# Shaping a nanobody against a DUF4911 protein

The target was a DUF4911 domain-containing protein from Desulfogranum, or possibly one domain of it. Its binding site combined exposed β-strands with nearby helical residues, and the binder was a 125-residue nanobody.

Target sequence: MKKEVFNATTYTIYLRVRKEKIGWLKFIIEGYDGLATLSTLSVSEGLIKIWTTHSSLAQLFALLNAVAGEVTPFPTPTHVAPLG

Starting nanobody: QVQLQESGGGLVQPGGSLRLSCAASGLTFSNATVGWFRQAPGKEREFVAMIILGLDLTDYADSVKGRFTISRDNGKNTVYLQMDSLKPEDTAVYYCAAIRGIPLGRLPAREFESWGQGTQVTVSS

In silico complex, binder last:
Amino acid sequence: MKKEVFNATTYTIYLRVRKEKIGWLKFIIEGYDGLATLSTLSVSEGLIKIWTTHSSLAQLFALLNAVAGEVTPFPTPTHVAPLG
Amino acid sequence: QVQLQESGGGLVQPGGSLRLSCAASGLTFSNATVGWFRQAPGKEREFVAMIILGLDLTDYADSVKGRFTISRDNGKNTVYLQMDSLKPEDTAVYYCAAIRGIPLGRLPAREFESWGQGTQVTVSS
Repeated sequence: MKKEVFNATTYTIYLRVRKEKIGWLKFIIEGYDGLATLSTLSVSEGLIKIWTTHSSLAQLFALLNAVAGEVTPFPTPTHVAPLG
Repeated sequence: QVQLQESGGGLVQPGGSLRLSCAASGLTFSNATVGWFRQAPGKEREFVAMIILGLDLTDYADSVKGRFTISRDNGKNTVYLQMDSLKPEDTAVYYCAAIRGIPLGRLPAREFESWGQGTQVTVSS
């Protein structure tokens, strides 16, 4: 029997983006089967949340890093250390 | 349920230091974020610092960078705010707050799920 534990943990990722890019980002993320679910918290502030699973977290962050210049008015997410 | 309790506030002279503590219970540090906010009389509550506990990553308001350091206890559910080179402008009630999640940038205070009662910091001659 394996000693490893299957990790079913989910994560909520909060992100501030340019409000005109929310629809674009939602479309991109939803194009990846089972990657994540995006919800808008505030259109005027560009605040969104993205719900994902542990198994999808690395792929989600890779995608967000790849598109950071298109969507965020802040320094890129690369200030956040890679997750692994 | 998550409960947060601040301590370590007080009266200090300009240039002095204080260390605030936020004792958390019921919070799973691997999937949580703790922030410090402050509210001066007549002003809105403002962001000070946060730590993304699952990633050990920190962010600071521009007004406190280089002077304040947020950290956590490796063996306890406690987050600290070390405040050095204090100025009269730092006078406020300081609150710790927690959310289950990973912000990639700052969150408005209204998105934090749990709040402490606050601790007063007064910087005066």

Structures and binding outcomes alike came from computation, with nothing measured. Numbering runs sequentially along each chain and follows no antibody scheme.

In the starting model, the nanobody's CDR3 loop lay along a target strand, forming backbone hydrogen bonds with Thr12 and Tyr14. Each round altered the parent, meaning the best design so far, and was compared with it.

## Round 1: Position 99

Valine went in place of Ile99, a CDR3 residue resting against the target's Tyr14. Predicted binding was about unchanged, and the parent stayed. The pose shifted, but valine still met Tyr14, suggesting that isoleucine's extra carbon was dispensable.

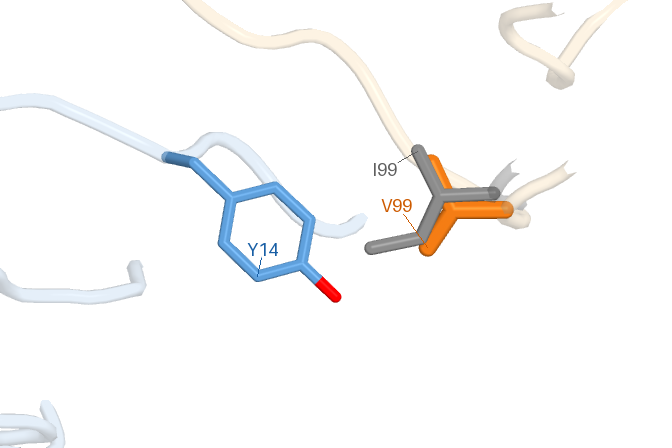
Valine in place of Ile99 beside Tyr14, with the old side chain gray, the new one orange and target residues blue. Here and below, any dashes link polar atoms that lie close in one sampled model; some don't hold up in repeat predictions, and the text doesn't count them.

## Round 2: Positions 103 and 111

Valine in place of Pro103 came with glycine in place of Glu111, both in CDR3. The proline had grazed the target's Tyr14, and the glutamate had leaned on its Leu47. Relative to the parent, the variant was predicted to bind about the same and was not kept.

Val103 packed against Tyr14, but Gly111 made no lasting contact. The binder's Leu104 also lost the target's Leu15, and its Leu107 lost Tyr14, so gains and losses may have cancelled.

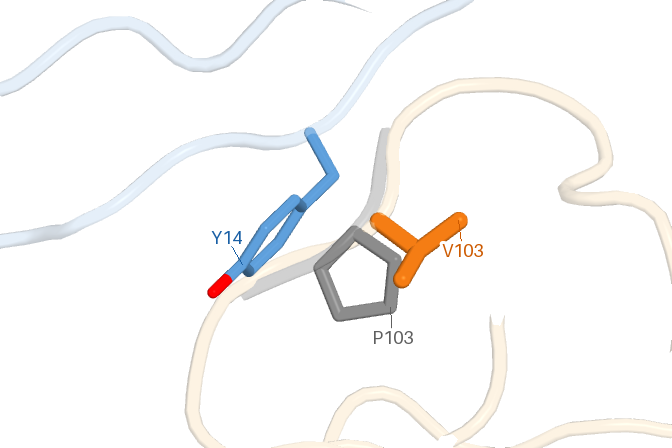
Valine in place of Pro103, with the target's Tyr14.

## Round 3: Positions 102 and 104

This CDR3 variant had serine in place of Ile102 and phenylalanine in place of Leu104. Both originals hydrogen-bonded to the target strand through their backbones. Ile102 also touched the target's Tyr11 and Ile13, while Leu104 nestled among Ile13, Leu15, Phe61 and Val80.

The pair produced looser predicted binding and was dropped. No reliable pose emerged. Serine removes hydrophobic surface and phenylalanine adds bulk, and either could have been responsible.

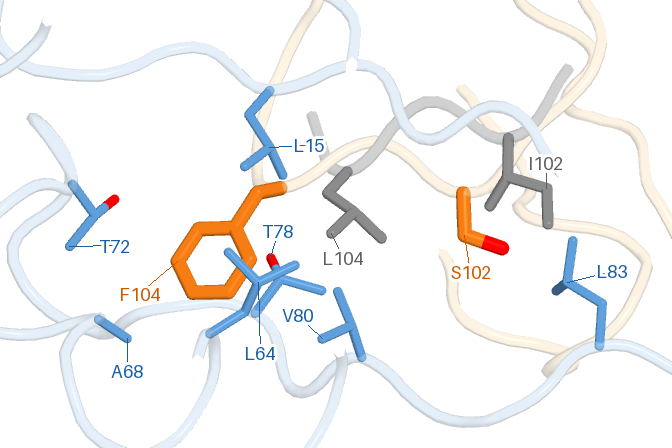
Phenylalanine in place of Leu104 and serine in place of Ile102, with target residues including Leu15, Leu64 and Val80.

## Round 4: Position 112

Tyrosine went in place of Phe112, a CDR3 residue without lasting target contact. Modelled binding was essentially unchanged, so the parent stood. Tyrosine stayed clear of the target too, apparently leaving its added hydroxyl no partner there.

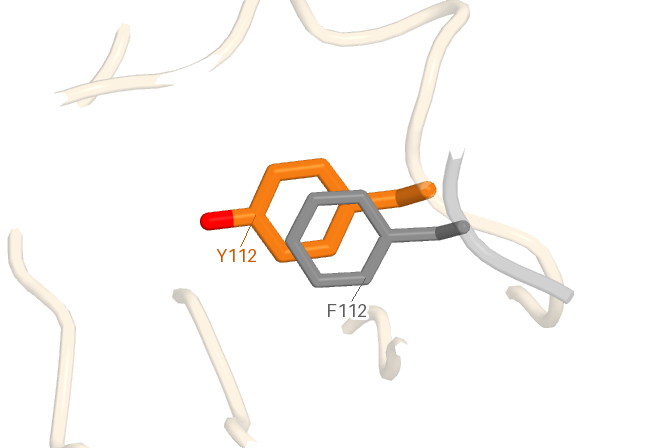
Tyrosine in place of Phe112, with no target residue close enough to draw.

## Round 5: Position 104

Serine in place of Leu104 came alone, removing the CDR3 side chain that sat among the target's Ile13, Leu15, Phe61 and Val80. The variant was predicted to bind worse than the parent and was discarded. Its placement was uncertain, and a small polar residue likely left that hydrophobic patch poorly covered.

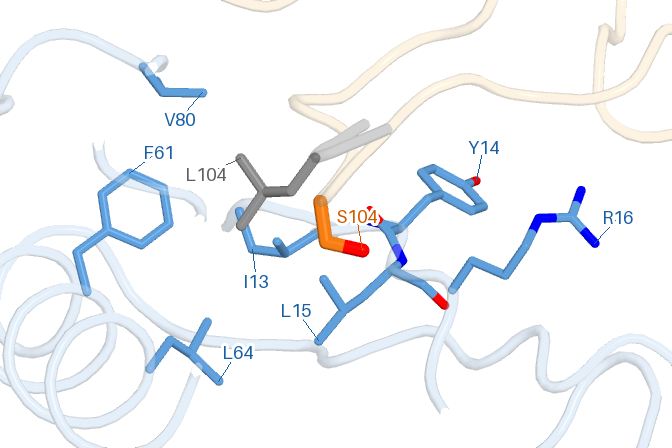
Serine in place of Leu104, overlaid on the parent's pose near the target's Ile13, Leu15, Phe61 and Val80.

## Round 6: Positions 102 and 111

Valine in place of Ile102 was paired with lysine in place of Glu111. These CDR3 residues had touched the target's Tyr11 and Ile13, and its Leu47, respectively. Together the substitutions gave looser predicted binding, and the parent remained. With no dependable pose, the shorter side chain could not be separated from the charge reversal as a cause.

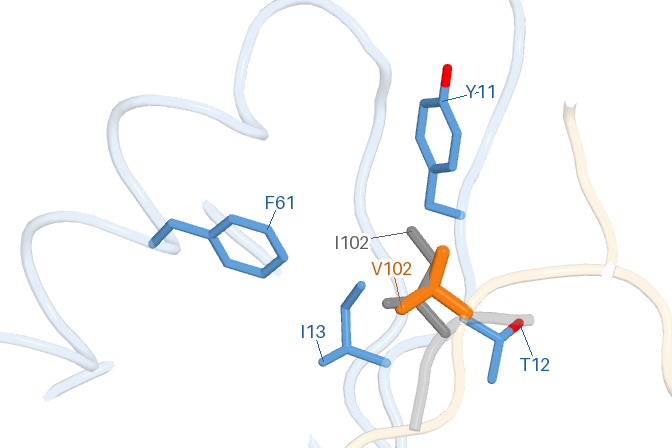
Valine in place of Ile102, overlaid on the parent's pose near the target's Tyr11, Thr12, Ile13 and Phe61.

## Round 7: Position 110

Methionine went in place of Arg110, the CDR3 residue forming a salt bridge with the target's Glu45. Predicted binding was impaired, and the variant was set aside. It had no convincing pose. Methionine is long but uncharged, so the ion pair had probably helped hold the loop on the target.

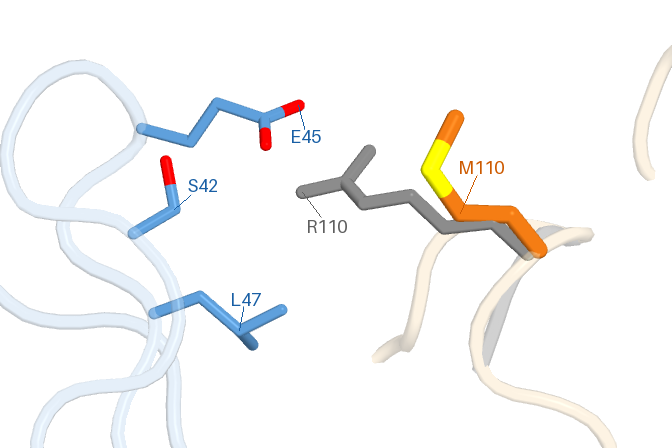
Methionine in place of Arg110, overlaid on the parent's pose near the target's Ser42, Glu45 and Leu47.

## Round 8: Positions 99 and 111

Valine in place of Ile99 returned, now with tyrosine in place of Glu111. The old CDR3 residues had met the target's Tyr14 and Leu47, respectively. This variant was predicted to bind better than the parent and became the new one.

Val99 kept Tyr14, while Tyr111 covered both Leu47 and the target's Leu41. Since valine alone had made little difference, tyrosine was the likelier contributor, its broad ring suiting two leucines better than a carboxylate did.

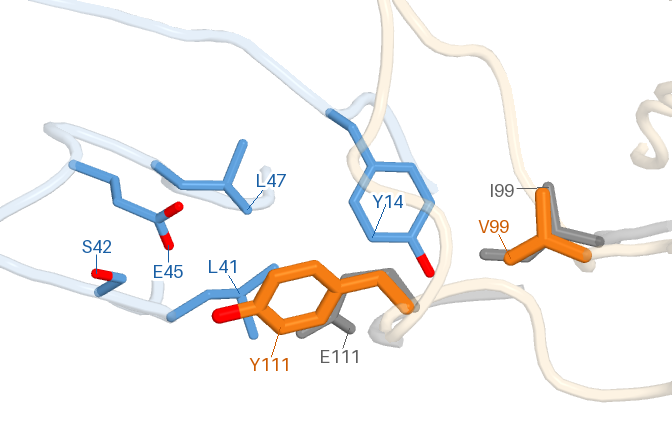
Tyrosine in place of Glu111 and valine in place of Ile99, with target residues including Tyr14, Leu41 and Leu47.

## Round 9: Position 111

Methionine in place of Tyr111 changed the CDR3 residue lying across the target's Leu41 and Leu47. It produced looser computed binding, so tyrosine stayed. A flexible chain may cover those leucines less well than a ring. That hardly explained why the pose became unreliable, though, since glutamate and glycine had both allowed one.

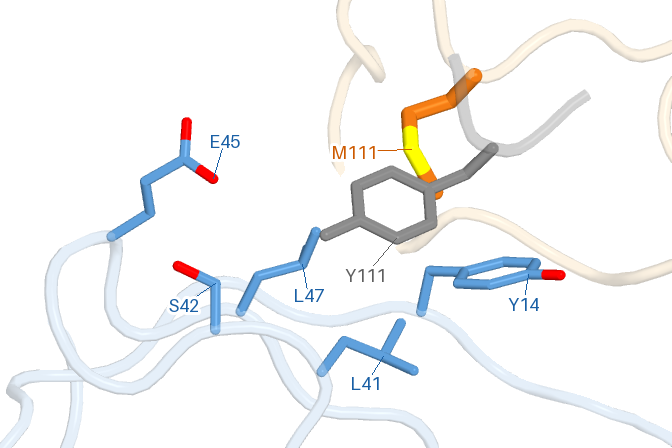
Methionine in place of Tyr111, with target residues including Leu41, Glu45 and Leu47.

## Round 10: Positions 101 and 104

Valine in place of Gly101 came with methionine in place of Leu104, both in CDR3. The glycine had brushed the target's Thr12 and Tyr14, and the leucine had occupied the patch around Ile13 and Leu15.

Predicted binding was severely impaired, and neither was kept. No trustworthy pose remained. Crowding at 101, a poorer fit at 104, or both could have been the cause.

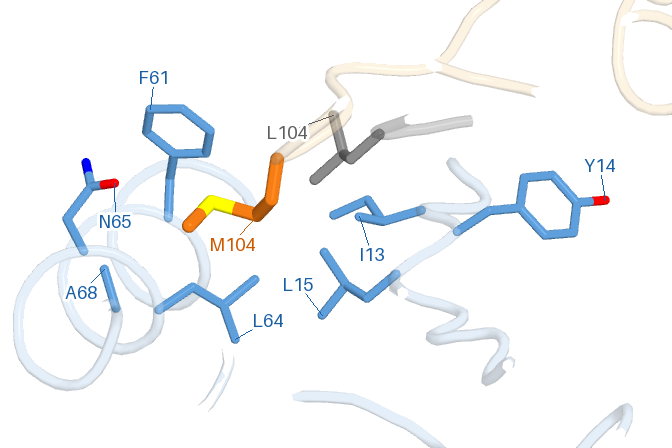
Methionine in place of Leu104, with target residues including Ile13, Leu15 and Phe61.

## Round 11: Position 105

Leucine went in place of Gly105, which had only skimmed the target's Pro77 from CDR3. The variant was expected to bind about as well as the parent and was not adopted.

Leu105 reached the target's Tyr14, Leu15, Arg16 and Leu47. The binder's Pro103 settled against Tyr14, but its Leu107 lost Leu47. The loop may simply have traded one packing arrangement for another.

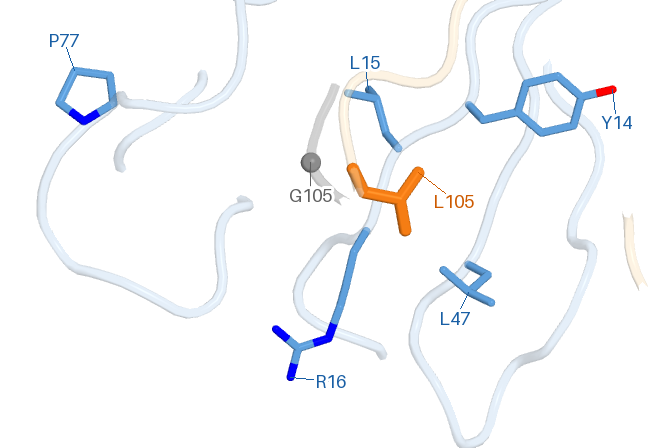
Leucine in place of Gly105, with the target's Tyr14, Leu15, Arg16, Leu47 and Pro77.

## Round 12: Position 54

Leucine in place of Gly54 added a side chain in CDR2, where glycine had made no persistent contact. It produced tighter predicted binding and was carried forward.

Leu54 packed against the target's Tyr11, which the binder's Ile102 no longer touched. Covering that aromatic ring from a different loop plausibly broadened the interface.

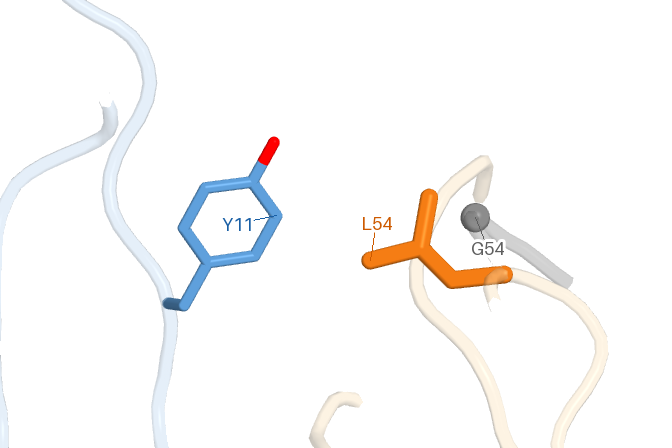
Leucine in place of Gly54, with the target's Tyr11.

## Round 13: Position 102

Glycine went in place of Ile102, the CDR3 residue that touched the target's Ile13 and shared backbone hydrogen bonds with Thr12 and Tyr14. Modelled binding was greatly impaired, and isoleucine stayed.

The variant could not be placed reliably. Glycine can make the same backbone bonds, but it probably lacked both the packing and the stiffness that supported them.

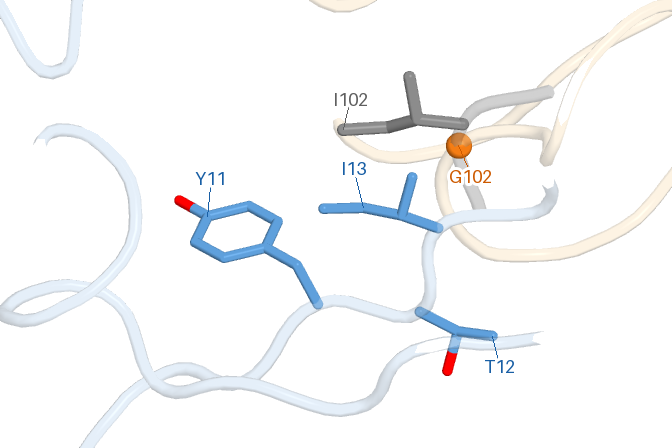
Glycine in place of Ile102, overlaid on the parent's pose near the target's Tyr11, Thr12 and Ile13.

## Round 14: Position 31

Leucine went in place of Asn31 in CDR1. The asparagine had hydrogen-bonded to the backbone of the target's Thr10 and rested on Tyr11. The variant was expected to bind better than the parent and succeeded it.

Leu31 kept the Tyr11 contact, and the binder's Arg100 took up hydrogen bonding to the Thr10 backbone. The ring thus gained a more hydrophobic neighbor while the backbone kept a partner, which may explain the gain.

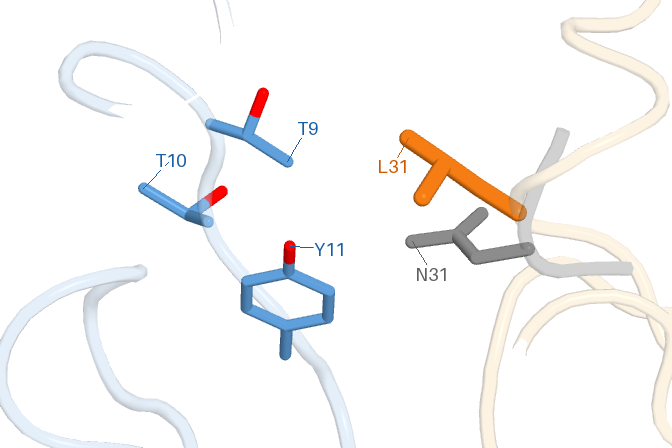
Leucine in place of Asn31, with the target's Thr9, Thr10 and Tyr11.

## Round 15: Position 101

Tyrosine in place of Gly101 put a ring where CDR3 had lightly touched the target's Thr12 and Tyr14. It produced much looser predicted binding and was dropped. No credible pose was found. The loop may have passed too close to the strand for a side chain, or needed backbone angles that favor glycine.

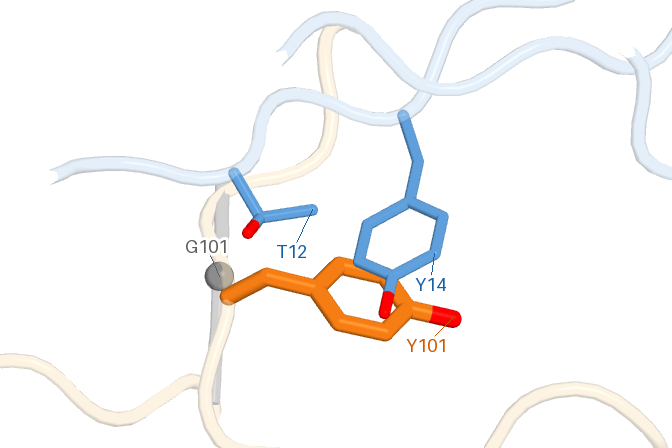
Tyrosine in place of Gly101, overlaid on the parent's pose near the target's Thr12 and Tyr14.

## Round 16: Position 103

Valine in place of Pro103 came alone this time, changing the CDR3 residue that grazed the target's Tyr14. Predicted binding improved, and the variant became the parent.

Val103 packed against Tyr14, and valine's preference for extended backbones may have suited the strand pairing. In round 2, the accompanying glycine or the different parent could have masked this benefit.

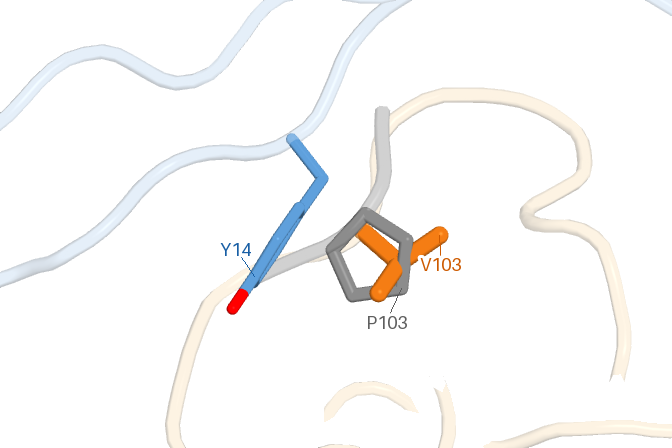
Valine in place of Pro103, with the target's Tyr14.

## Round 17: Position 104

Tryptophan went in place of Leu104, which in this parent's CDR3 touched the target's Ile13 and Leu15 and hydrogen-bonded to the Tyr14 backbone. Relative to the parent, the variant was predicted to bind worse and was not kept.

Trp104 retained Tyr14 and Leu15, added a backbone bond with Arg16, and reached the target's Leu64, Thr76 and Pro77, but lost Ile13. Despite its wider reach, the large ring perhaps fitted less snugly beside the strand.

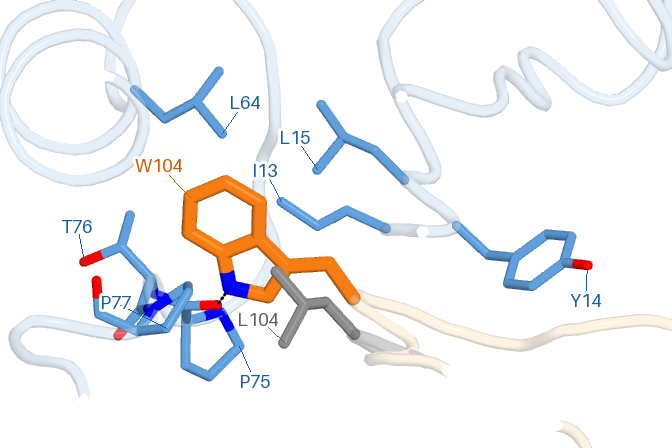
Tryptophan in place of Leu104, with target residues including Ile13, Leu15, Leu64 and Pro77.

## Round 18: Position 107

Isoleucine in place of Leu107 moved the branch point of a CDR3 side chain touching the target's Tyr14 and Leu47. It produced looser computed binding, so leucine remained. Isoleucine met the same partners, and the contacts did not explain the decline.

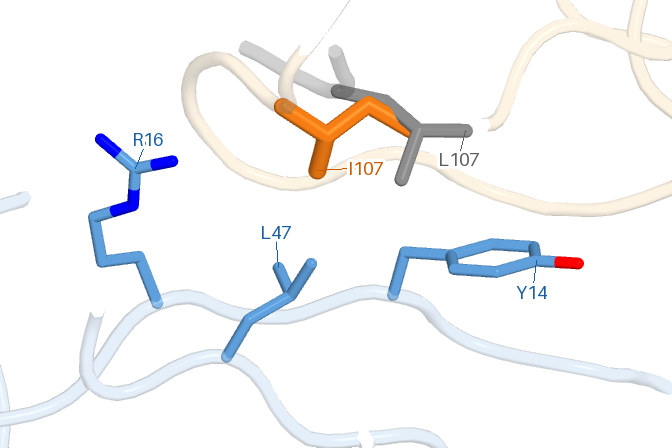
Isoleucine in place of Leu107, with the target's Tyr14, Arg16 and Leu47.

## Round 19: Positions 101 and 107

Proline in place of Gly101 came with aspartate in place of Leu107. In CDR3, the glycine had skimmed the target's Thr12 and Tyr14, while the leucine had bridged Tyr14 and Leu47.

Predicted binding was severely impaired, and the parent stayed. No reliable pose emerged. Proline restricts the backbone and aspartate brings charge to a hydrophobic surface, so either might have been at fault.

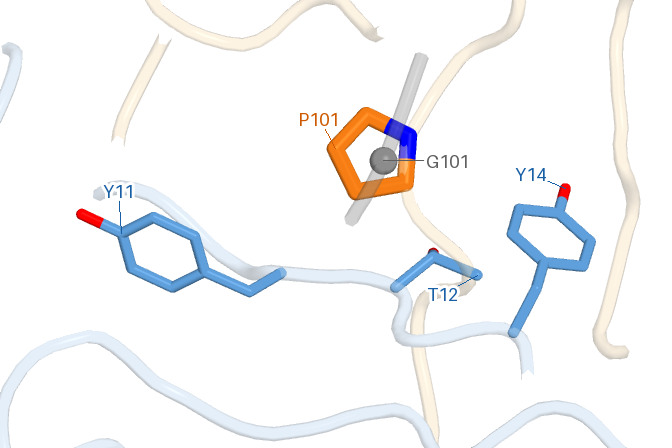
Proline in place of Gly101, overlaid on the parent's pose near the target's Tyr11, Thr12 and Tyr14.

## What this target wants

The best design came from round 16 and carried Leu31, Leu54, Val99, Val103 and Tyr111. It had a confidently modelled interface and was predicted to bind far better than the starting nanobody.

Final nanobody: QVQLQESGGGLVQPGGSLRLSCAASGLTFSLATVGWFRQAPGKEREFVAMIILLLDLTDYADSVKGRFTISRDNGKNTVYLQMDSLKPEDTAVYYCAAVRGIVLGRLPARYFESWGQGTQVTVSS

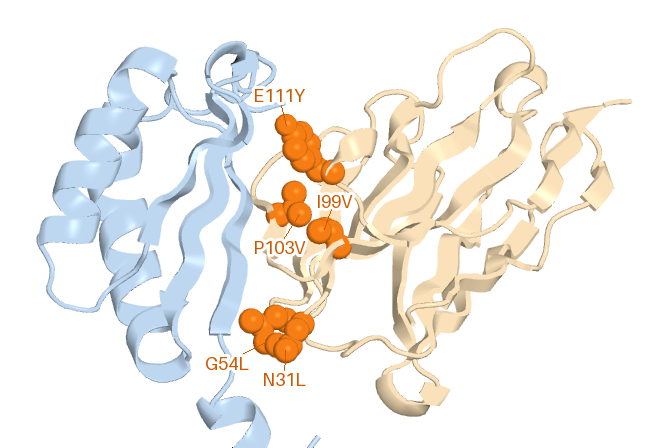
The final complex, with the target pale blue, the binder pale orange and side chains that differ from the start as orange spheres.

The predictions favored a CDR3 paired with the target's strand through the backbones of Ile102 and Leu104. Both positions suited branched hydrophobic side chains, with Ile102 against the target's Ile13 and Phe61, and Leu104 against Ile13 and Leu15. The binder's Leu55 also touched Phe61.

Around that core, the models favored hydrophobic cover for the target's tyrosines: Leu31 and Leu54 on Tyr11, and Val99, Val103 and Leu107 on Tyr14. The target's Leu41 and Leu47 suited a tyrosine at binder position 111, with Leu107 and Pro108 also meeting Leu47. Among polar contacts, the binder's Arg110 paired with Glu45, and its Arg100 bonded to the Thr10 backbone.

The predictions argued against stripping the side chain at 102, making 104 small and polar or very bulky, exchanging Leu107 even for its isomer, or removing the charge at 110. Every variant that replaced Gly101 was also predicted to bind far worse, although only tyrosine was tried there alone.